How a three-helix minibinder meets a helical face: design problems with worked solutions

The target is a DUF2203 domain-containing protein from Verrucomicrobiota, and the binder is a minibinder of 70 residues. Every structure and every verdict here is computed; no laboratory affinity measurement stands behind them.

Target sequence: MSHQFAHHYTRDQARALLPQLRTWLAEIQSLRAELAKYGQRLDSLMSAGDDAGGVSVNANARAVARLHLLSKEFSSRDIFIKDPDRGLVDFPAIIGGREVFLCWELDEEDVEFWHDIDAGFAGRERLAS

Starting design: MKLTDEIIKKIKDEIEYLLKIISEKADRADVDELKKEMKEVFKKIDDGDEDAAKELLKLLKKMLEFFLAL

Predicted structure:
């Protein structure tokens, strides 16, 4: 029987990571907002024929590079960001001999849910105490 | 719209950097399409096409949106 993922978390192991993940996800959210705002400025620039404001375009290489590095911190640990704006992540785990995901999002204080690999957030079930 | 040569170079550099990162995760077909678009727009810039500055900004935005969706 082969597993899809190389690393698996117990509930306690996932729980121990939450303080670090909260910090990283907050920074990811801030960087994504910064880049989205930059994208909106590009739209305004492309739409404008206005000479009064001038043209100022700044590359955002630092924000892109930092967001890339943060993504690698998650992927290198086999932690999958499923919705960065909600702070929703999945951890590979083994429950009852089956490979599943432990499921957590920023608004939740603890790791309390799991779902089948193919089920996603909507199919999640509460972990047994 | 007019962009200075310095700004054009900075935007080209960012587009190339975004494409490098995108190529690490995106499907090969998507990467190949983005590479083709980049080469077409950069050629227009190098050829002095008057409309190329706007196309360069459109490409930057497209690359950025693609990166954020990964």
């Amino acid at each position: 029987m082969s597993h899809q993922f190389a690393h698996h978390y117990t509930r306690d192991q996932a729980r121990a990571l939450l303080p670090q993940l909260r910090t990283w996800l907050a920074e990811i959210q801030s960087l994504r907002a910064e880049l989205a705002k930059y994208g909106q400025r590009l739209d305004s620039l492309m739409s404008a024929g206005d000479d009064a404001g001038g043209v100022s375009v700044n590359a955002n290489a630092r924000a892109v590079a930092r967001l890339h590095l943060l993504s690698k911190e998650f992927s290198s640990r086999d932690i999958f960001i499923k919705d960065p704006d909600r702070g929703l992540v999945d951890f590979p785990a083994i429950i009852g001999g089956r490979e599943v995901f432990l499921c957590w999002e920023l608004d939740e204080e603890d790791v309390e849910f799991w779902h089948d690999i193919d089920a996603g957030f909507a199919g999640r079930e509460r972990l047994a105490s | 719209m007019k962009l200075t040569d310095e700004i054009i170079k900075k935007i080209k550099d960012e587009i190339e950097y975004l494409l490098k990162i995108i190529s690490e995760k995106a499907d090969r077909a998507d990467v190949d399409e983005l590479k083709k678009e980049m080469k077409e727009v950069f050629k227009k810039i190098d050829d002095g096409d008057e409309d190329a500055a706007k196309e360069l900004l459109k490409l930057l935005k497209k690359m950025l949106e693609f990166f954020l969706a990964l």

The starting design lays helix 1 and helix 3 against a mostly helical face of the target. From helix 1, I11 meets the target's V57, E14 meets N60, Y17 and L18 meet V64, and I21 and E24 reach H68, with E24 also forming a salt bridge to K72. From helix 3, K54, L57 and K58 gather around M46, L60 and L64 share Y38, K61 pairs with D43, F67 covers V64 and L67, and L68 lies on R32 and L35. In the loop before helix 1, M1 touches L45. This is the first incumbent, the design each change is compared with.

Problem 1: Consider L3F + L57I + L60I. The binder's L3, in the first loop, has no steady target contact; L57 packs against the target's M46, and L60 against Y38 and L42, both from helix 3. What happens when all three side chains change shape but stay greasy?

Solution 1: Predicted binding is strongly reduced, and the incumbent stays. F3 now reaches the target's L45, and I57 touches L42 as well as M46, but I60 keeps only Y38 and K54 loses its hydrogen bond to the backbone of M46. These modest shifts do not explain so large a drop, and the three changes cannot be separated.

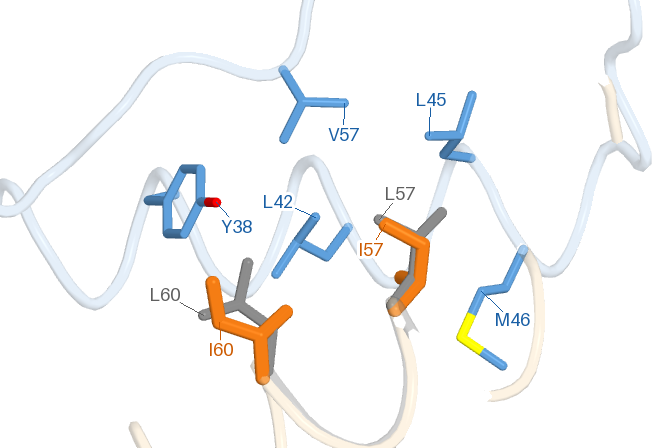
Close-up of L57I and L60I, with the old side chains gray, the new ones orange, and the target's Y38, L42, L45, M46 and V57 blue. Here and below, any dashes link polar atoms that lie close in one sampled model; only those that persist from model to model count as bonds in the text.

Problem 2: Now take I11V + E14R + E24K, all on helix 1. I11 packs on the target's V57, E14 on N60, and E24 holds H68 by a hydrogen bond and K72 by a salt bridge. How does the interface take one smaller side chain and two reversed charges?

Solution 2: The modelled interface deteriorates, so the incumbent is kept. V11 only grazes V57, R14 moves to A61, and K24 has little more than a glancing contact with H68. A likely contributor is K24, which brings a positive charge towards the target's positive K72, though the three changes came together.

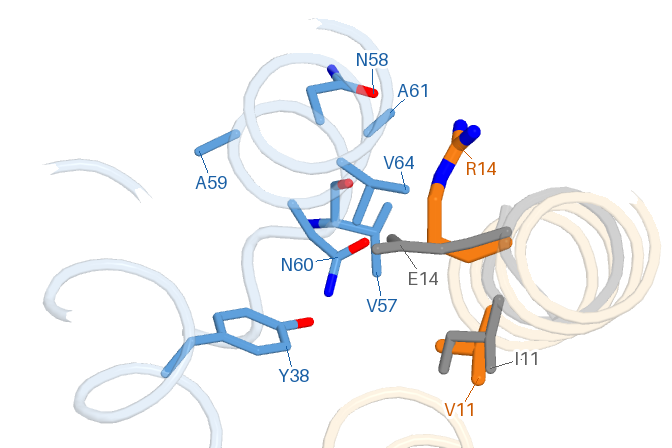
Close-up of I11V and E14R beside the target's Y38, V57, N58, A59, N60, A61 and V64.

Problem 3: The next design carries L3N + K54R + L68E. L3 has no steady contact. K54, on helix 3, packs on the target's M46 and hydrogen-bonds to its backbone. L68, near the end of that helix, packs on R32 and L35, while its own backbone hydrogen-bonds to R32. What do these more polar or bulkier side chains do?

Solution 3: The predicted effect is strongly negative, and the incumbent remains. The model offers no dependable placement of the binder, so new contacts cannot be read. One plausible cost is the charge of E68 where a greasy side chain had met L35, but the other two changes may share the blame.

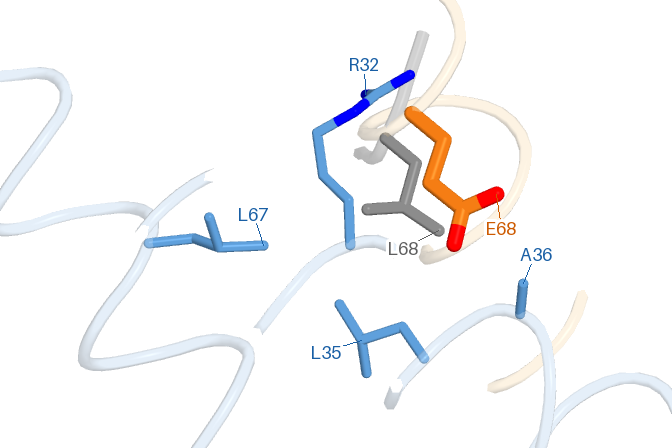
Close-up of L68E beside the target's R32, L35, A36 and L67.

Problem 4: Consider K58I + K61Y + F67Y, all on helix 3. K58 packs on the target's M46, K61 packs on D43 and forms a salt bridge with it, and F67 packs on V64 and L67. Can the helix trade two lysines for greasier side chains while its phenylalanine gains a hydroxyl?

Solution 4: This design is predicted to weaken binding greatly, and the incumbent holds its place. Again the model settles on no reliable pose. Without one, the contacts cannot say which of the three changes matters most.

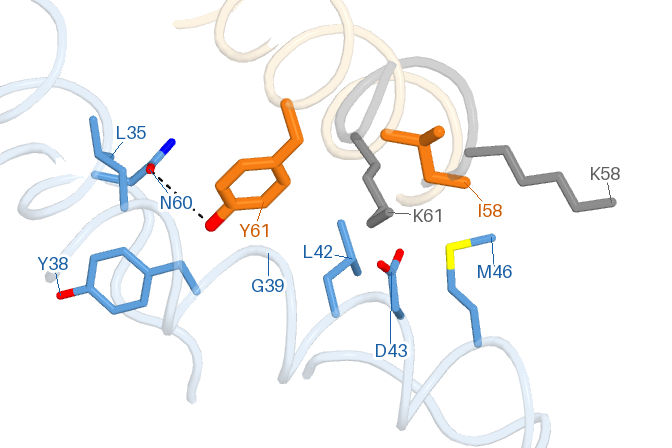
Close-up of K58I and K61Y beside the target's L35, Y38, G39, L42, D43, M46 and N60.

Problem 5: Now a single change, L68M. L68 packs on the target's R32 and L35, and its backbone hydrogen-bonds to R32. Does a longer, more flexible greasy side chain serve as well?

Solution 5: Predicted binding is essentially unchanged, and the incumbent is retained. M68 keeps both packing contacts and the backbone hydrogen bond. The likely reason is that methionine is close to leucine in size and greasiness.

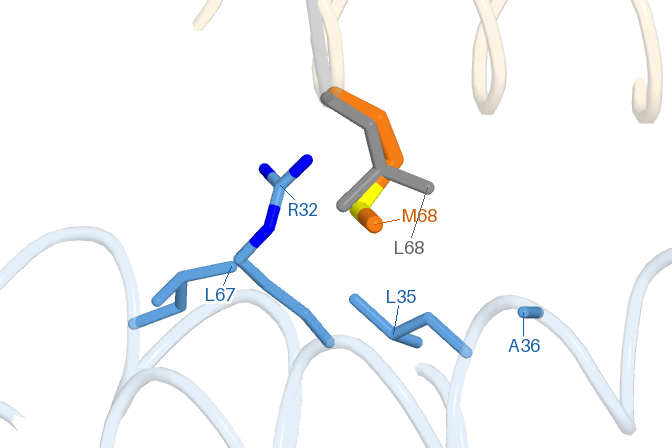
Close-up of L68M beside the target's R32, L35, A36 and L67.

Problem 6: What does K61P do? K61 sits within helix 3, packing on the target's D43 and forming a salt bridge with it.

Solution 6: The modelled interaction gets much weaker, and the incumbent is not replaced. No trustworthy pose emerges, so there are no new contacts to report. Proline fits poorly inside a helix, so the change probably disturbs helix 3 itself.

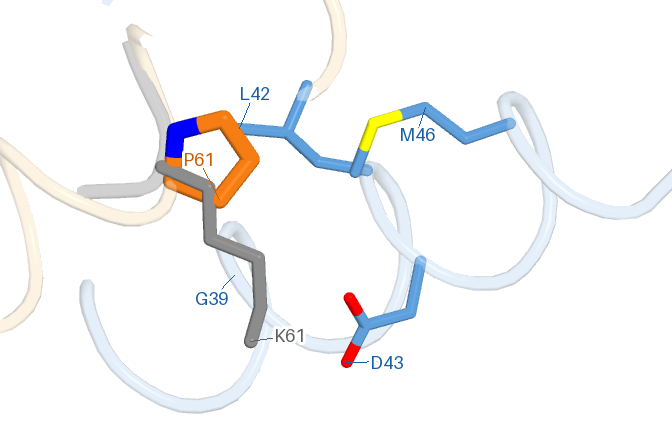
Close-up of K61P, laid onto the earlier design's pose, beside the target's G39, L42, D43 and M46.

Problem 7: Next comes L57R. L57 packs on the target's M46 from helix 3, and the acidic D51 lies in a nearby target loop. What does a long positive side chain do here?

Solution 7: The modelled interface deteriorates, and the incumbent stays. R57 does form a salt bridge with D51, and helix 1 gains hydrogen bonds from K10 to N58 and from Y17 to H68. But position 57 gives up M46, while L60 loses Y38 and L64 loses L35. The new charge pairing probably does not repay the lost greasy contact.

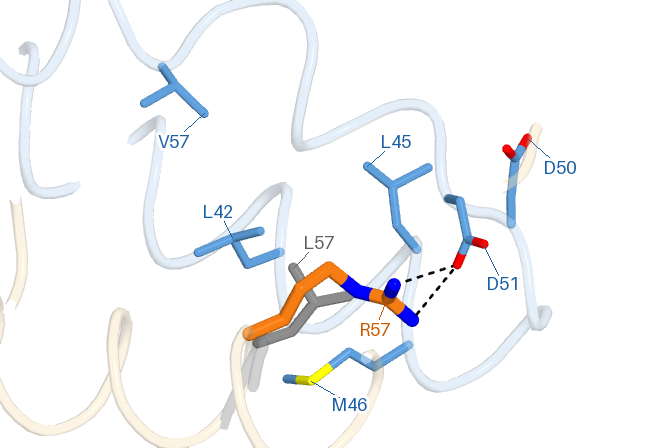
Close-up of L57R beside the target's L42, L45, M46, D50, D51 and V57.

Problem 8: At the same position, consider L57A. L57 packs on the target's M46. What if the side chain is cut back to a single methyl group?

Solution 8: Predicted binding is about the same, and the incumbent carries on. A57 still touches M46, and M1 joins it there, although K54 loses both its contacts with M46 and L64 loses L35. Alanine is small but still greasy, which may be enough beside M46.

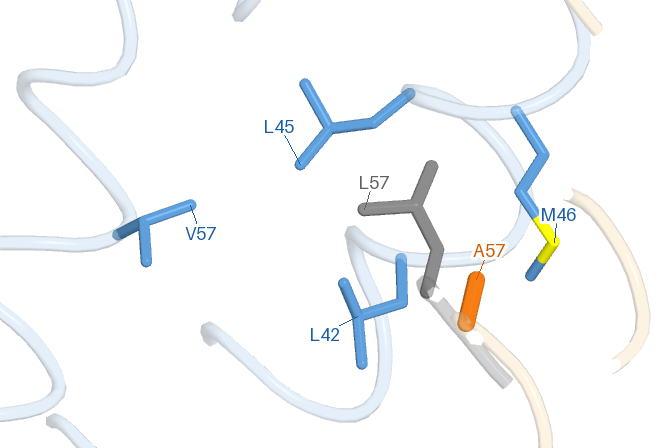
Close-up of L57A beside the target's L42, L45, M46 and V57.

Problem 9: Turn to K10Q on helix 1. K10 has no steady contact with the target, though V57 and N58 are close by. What does removing its charge do?

Solution 9: The modelled interface improves, and this design becomes the incumbent. Q10 packs on the target's V57. Elsewhere E14 gains A61, while L60 lets go of Y38. An uncharged side chain probably rests more easily against greasy V57 than lysine does.

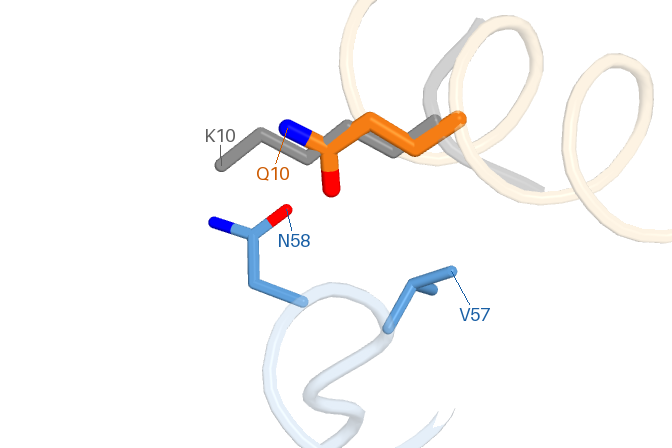
Close-up of K10Q beside the target's V57 and N58.

Problem 10: With Q10 in place, consider L60T. L60 now packs on the target's L42 from helix 3. Will a smaller, partly polar side chain do?

Solution 10: The predicted effect is negative, and the incumbent is unchanged. T60 still touches L42, and E14 gains a hydrogen bond to Y38 but loses its packing on A61. Threonine likely covers greasy L42 less well than leucine.

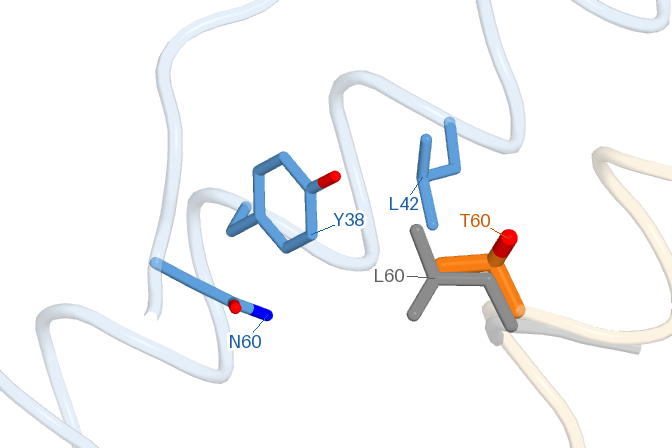
Close-up of L60T beside the target's Y38, L42 and N60.

Problem 11: What of L3V, in the first loop? L3 makes only a faint contact with the target's A52.

Solution 11: Predicted binding is reduced, so the incumbent survives. V3 touches A52 just as faintly. Its neighbors move more: K2 gains a backbone-to-backbone hydrogen bond with A52, and M1 leaves L45 for A52. Losing greasy L45 may be the cost, but the contacts leave this uncertain.

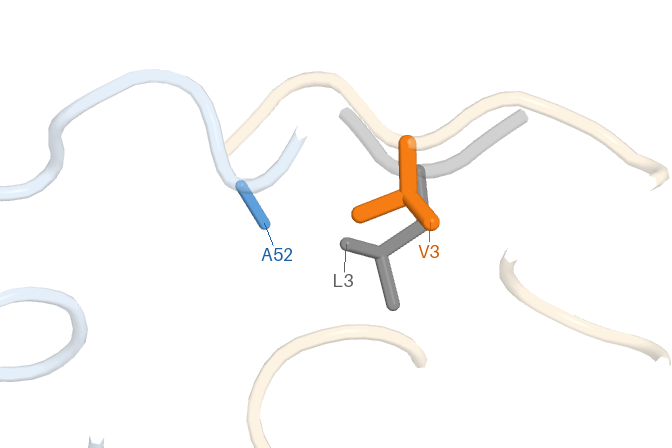
Close-up of L3V beside the target's A52.

Problem 12: Consider E14L, in the middle of helix 1. E14 hydrogen-bonds to the target's N60 and packs on A61. What if a greasy side chain replaces the acid?

Solution 12: Predicted binding is unchanged, to within the doubt of the prediction, and the incumbent stands. L14 packs on V57 and A61 but gives up the hydrogen bond to N60. The greasy gain and the polar loss seem to cancel.

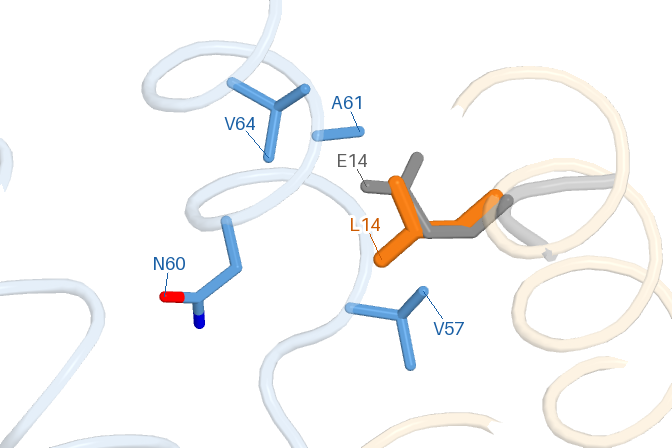
Close-up of E14L beside the target's V57, N60, A61 and V64.

Problem 13: Return to the end of helix 3 with L68P. L68 packs on the target's R32 and L35, and its backbone hydrogen-bonds to R32. Does proline hold this corner?

Solution 13: The modelled interaction gets far weaker, and the incumbent is kept. P68 retains the backbone hydrogen bond but loses both packing contacts; L64 also leaves L35, and Q10 leaves V57. Proline is smaller and more rigid than leucine, so it probably fills this corner poorly.

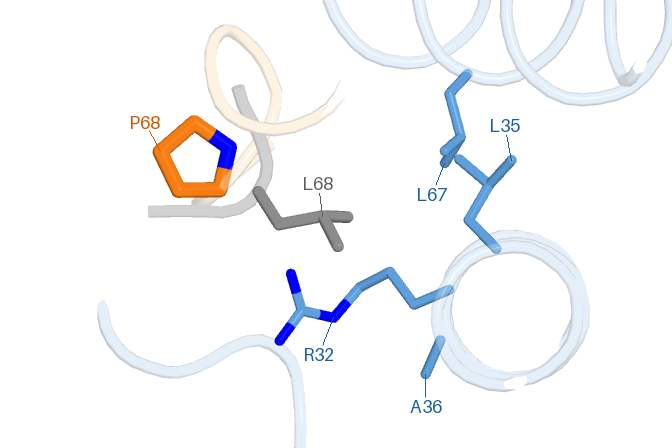
Close-up of L68P beside the target's R32, L35, A36 and L67.

Problem 14: The next design combines E14F + Y17L + F67N. E14 hydrogen-bonds to the target's N60 and packs on A61; Y17 packs on V64 and A65; F67, on helix 3, packs on V64 and L67. What follows when one aromatic ring arrives and two leave?

Solution 14: This design is predicted to strengthen binding, and it takes over as the incumbent. F14 spreads over V57, N60, A61 and V64, L17 shifts to A61, and N67 barely meets V64. Q10 also gains N58. The broad greasy ring of F14 is a likely contributor, but no design tests the three changes apart.

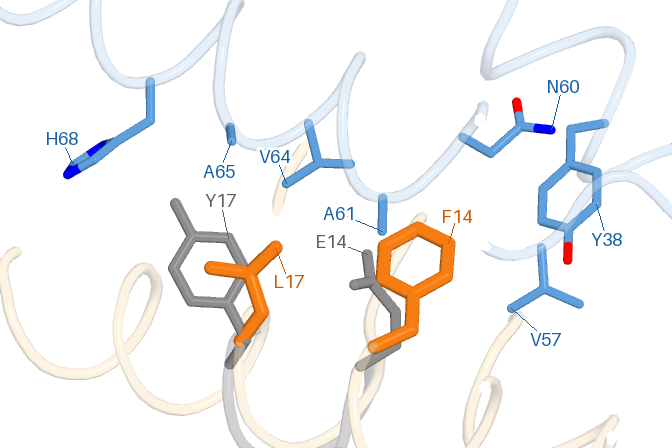
Close-up of E14F and Y17L beside the target's Y38, V57, N60, A61, V64, A65 and H68.

Problem 15: On that background, consider F14M + L17M + E24F. F14 covers the target's V57, N60, A61 and V64; L17 touches A61; E24 holds H68 by a hydrogen bond and K72 by a salt bridge. What does a greasier, more flexible helix 1 achieve?

Solution 15: The modelled interface deteriorates, and the incumbent remains in place. M14 keeps all four contacts and adds Y38, M17 packs on V64 and A65, and F24 lies on S71, K72 and S75. Phenylalanine cannot replace the side-chain hydrogen bond to H68, a plausible cost, though the changes came as a group.

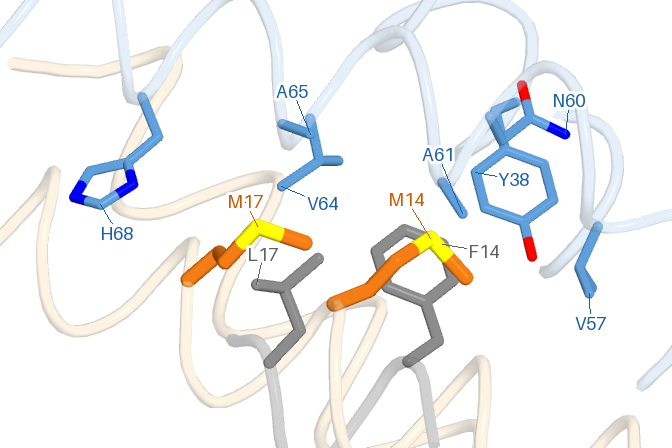
Close-up of F14M and L17M beside the target's Y38, V57, N60, A61, V64, A65 and H68.

Problem 16: Now Q10E + F14L + L17F. Q10 packs on the target's V57 and N58, F14 on V57, N60, A61 and V64, and L17 on A61. Can the aromatic ring move from position 14 to 17 while position 10 takes a negative charge?

Solution 16: Predicted binding is reduced, leaving the incumbent as it was. E10 loses N58, L14 loses N60, and F17 packs on V64 and A65. I11 also loses V57, and E24 its hydrogen bond to H68. The smaller L14 probably covers less of the target, but the changes are not separated.

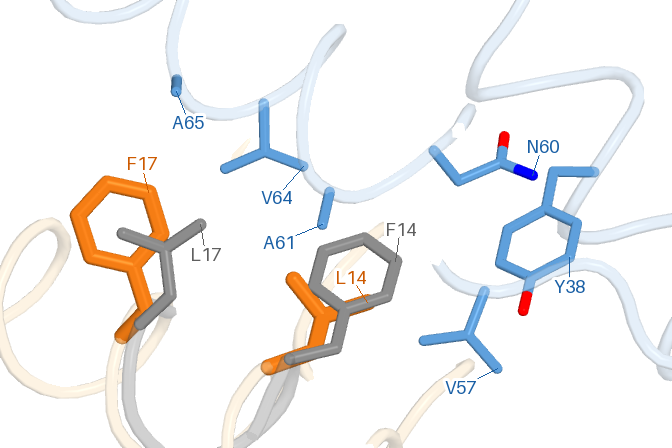
Close-up of F14L and L17F beside the target's Y38, V57, N60, A61, V64 and A65.

Problem 17: What does K61I do on helix 3? K61 packs on the target's L42 and D43 and forms a salt bridge with D43.

Solution 17: There is no clear change in predicted binding, and the incumbent is retained. I61 still packs on L42 and D43, and M1 gains M46, but the salt bridge is gone. Isoleucine's greasy contact with L42 may make up for the lost charge pairing.

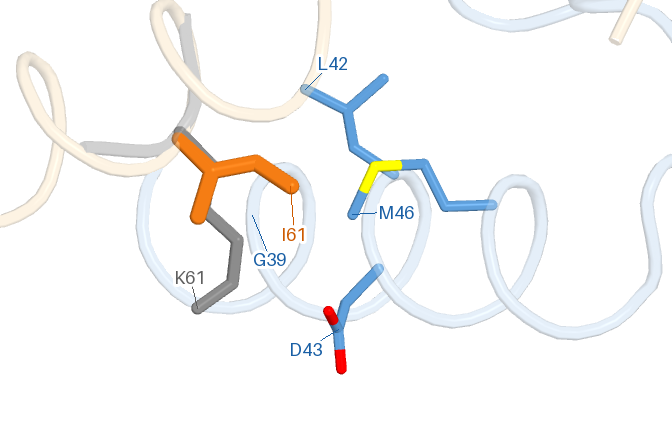
Close-up of K61I beside the target's G39, L42, D43 and M46.

Problem 18: Consider E24Q, towards the end of helix 1. E24 hydrogen-bonds to the target's H68 and forms a salt bridge with K72. What if the charge goes but the side chain stays polar and similar in size?

Solution 18: Predicted binding stays about level, and the incumbent is not displaced. Q24 keeps the hydrogen bond to H68 and loses the salt bridge. That suggests the charge pairing with K72 adds little here.

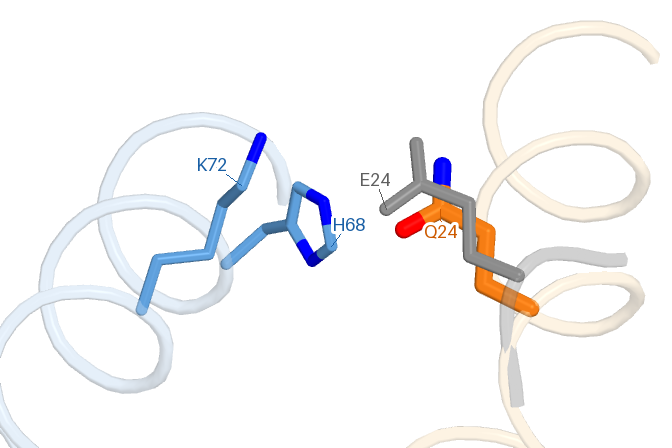
Close-up of E24Q beside the target's H68 and K72.

The best design overall is therefore the starting design with K10Q + E14F + Y17L + F67N. Its predicted binding is far stronger than the start's, and the model is confident of its pose.

Final design: MKLTDEIIKQIKDFIELLLKIISEKADRADVDELKKEMKEVFKKIDDGDEDAAKELLKLLKKMLEFNLAL

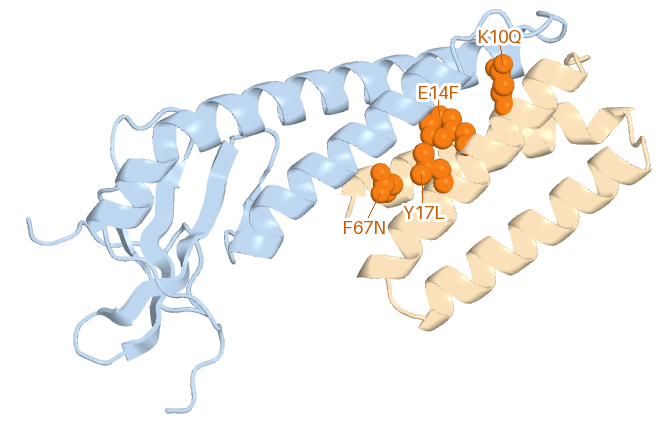
The whole final complex, with the target pale blue, the binder pale orange, and the side chains that differ from the start shown as orange spheres.

What does this target want from a binder? The predictions favor two helices with greasy side chains facing the target. On helix 3, position 57 should stay greasy beside M46: alanine serves there, arginine does not. Position 60 favors leucine against L42. Position 68 wants leucine or methionine over R32 and L35. Position 61 tolerates lysine or isoleucine, but proline is best avoided at both 61 and 68. On helix 1, position 10 favors uncharged glutamine near V57 and N58. Position 14 appears to suit a broad phenylalanine over V57, N60, A61 and V64, although that change arrived with Y17L and F67N, so the credit stays shared. Position 24 favors glutamate or glutamine, either of which can hydrogen-bond to H68; lysine and phenylalanine there appear only in weaker combinations. In the first loop, leucine at position 3 is the safer choice, even though its own contact is faint. All of this is what the predictions favor, and whether any of these designs binds remains unknown.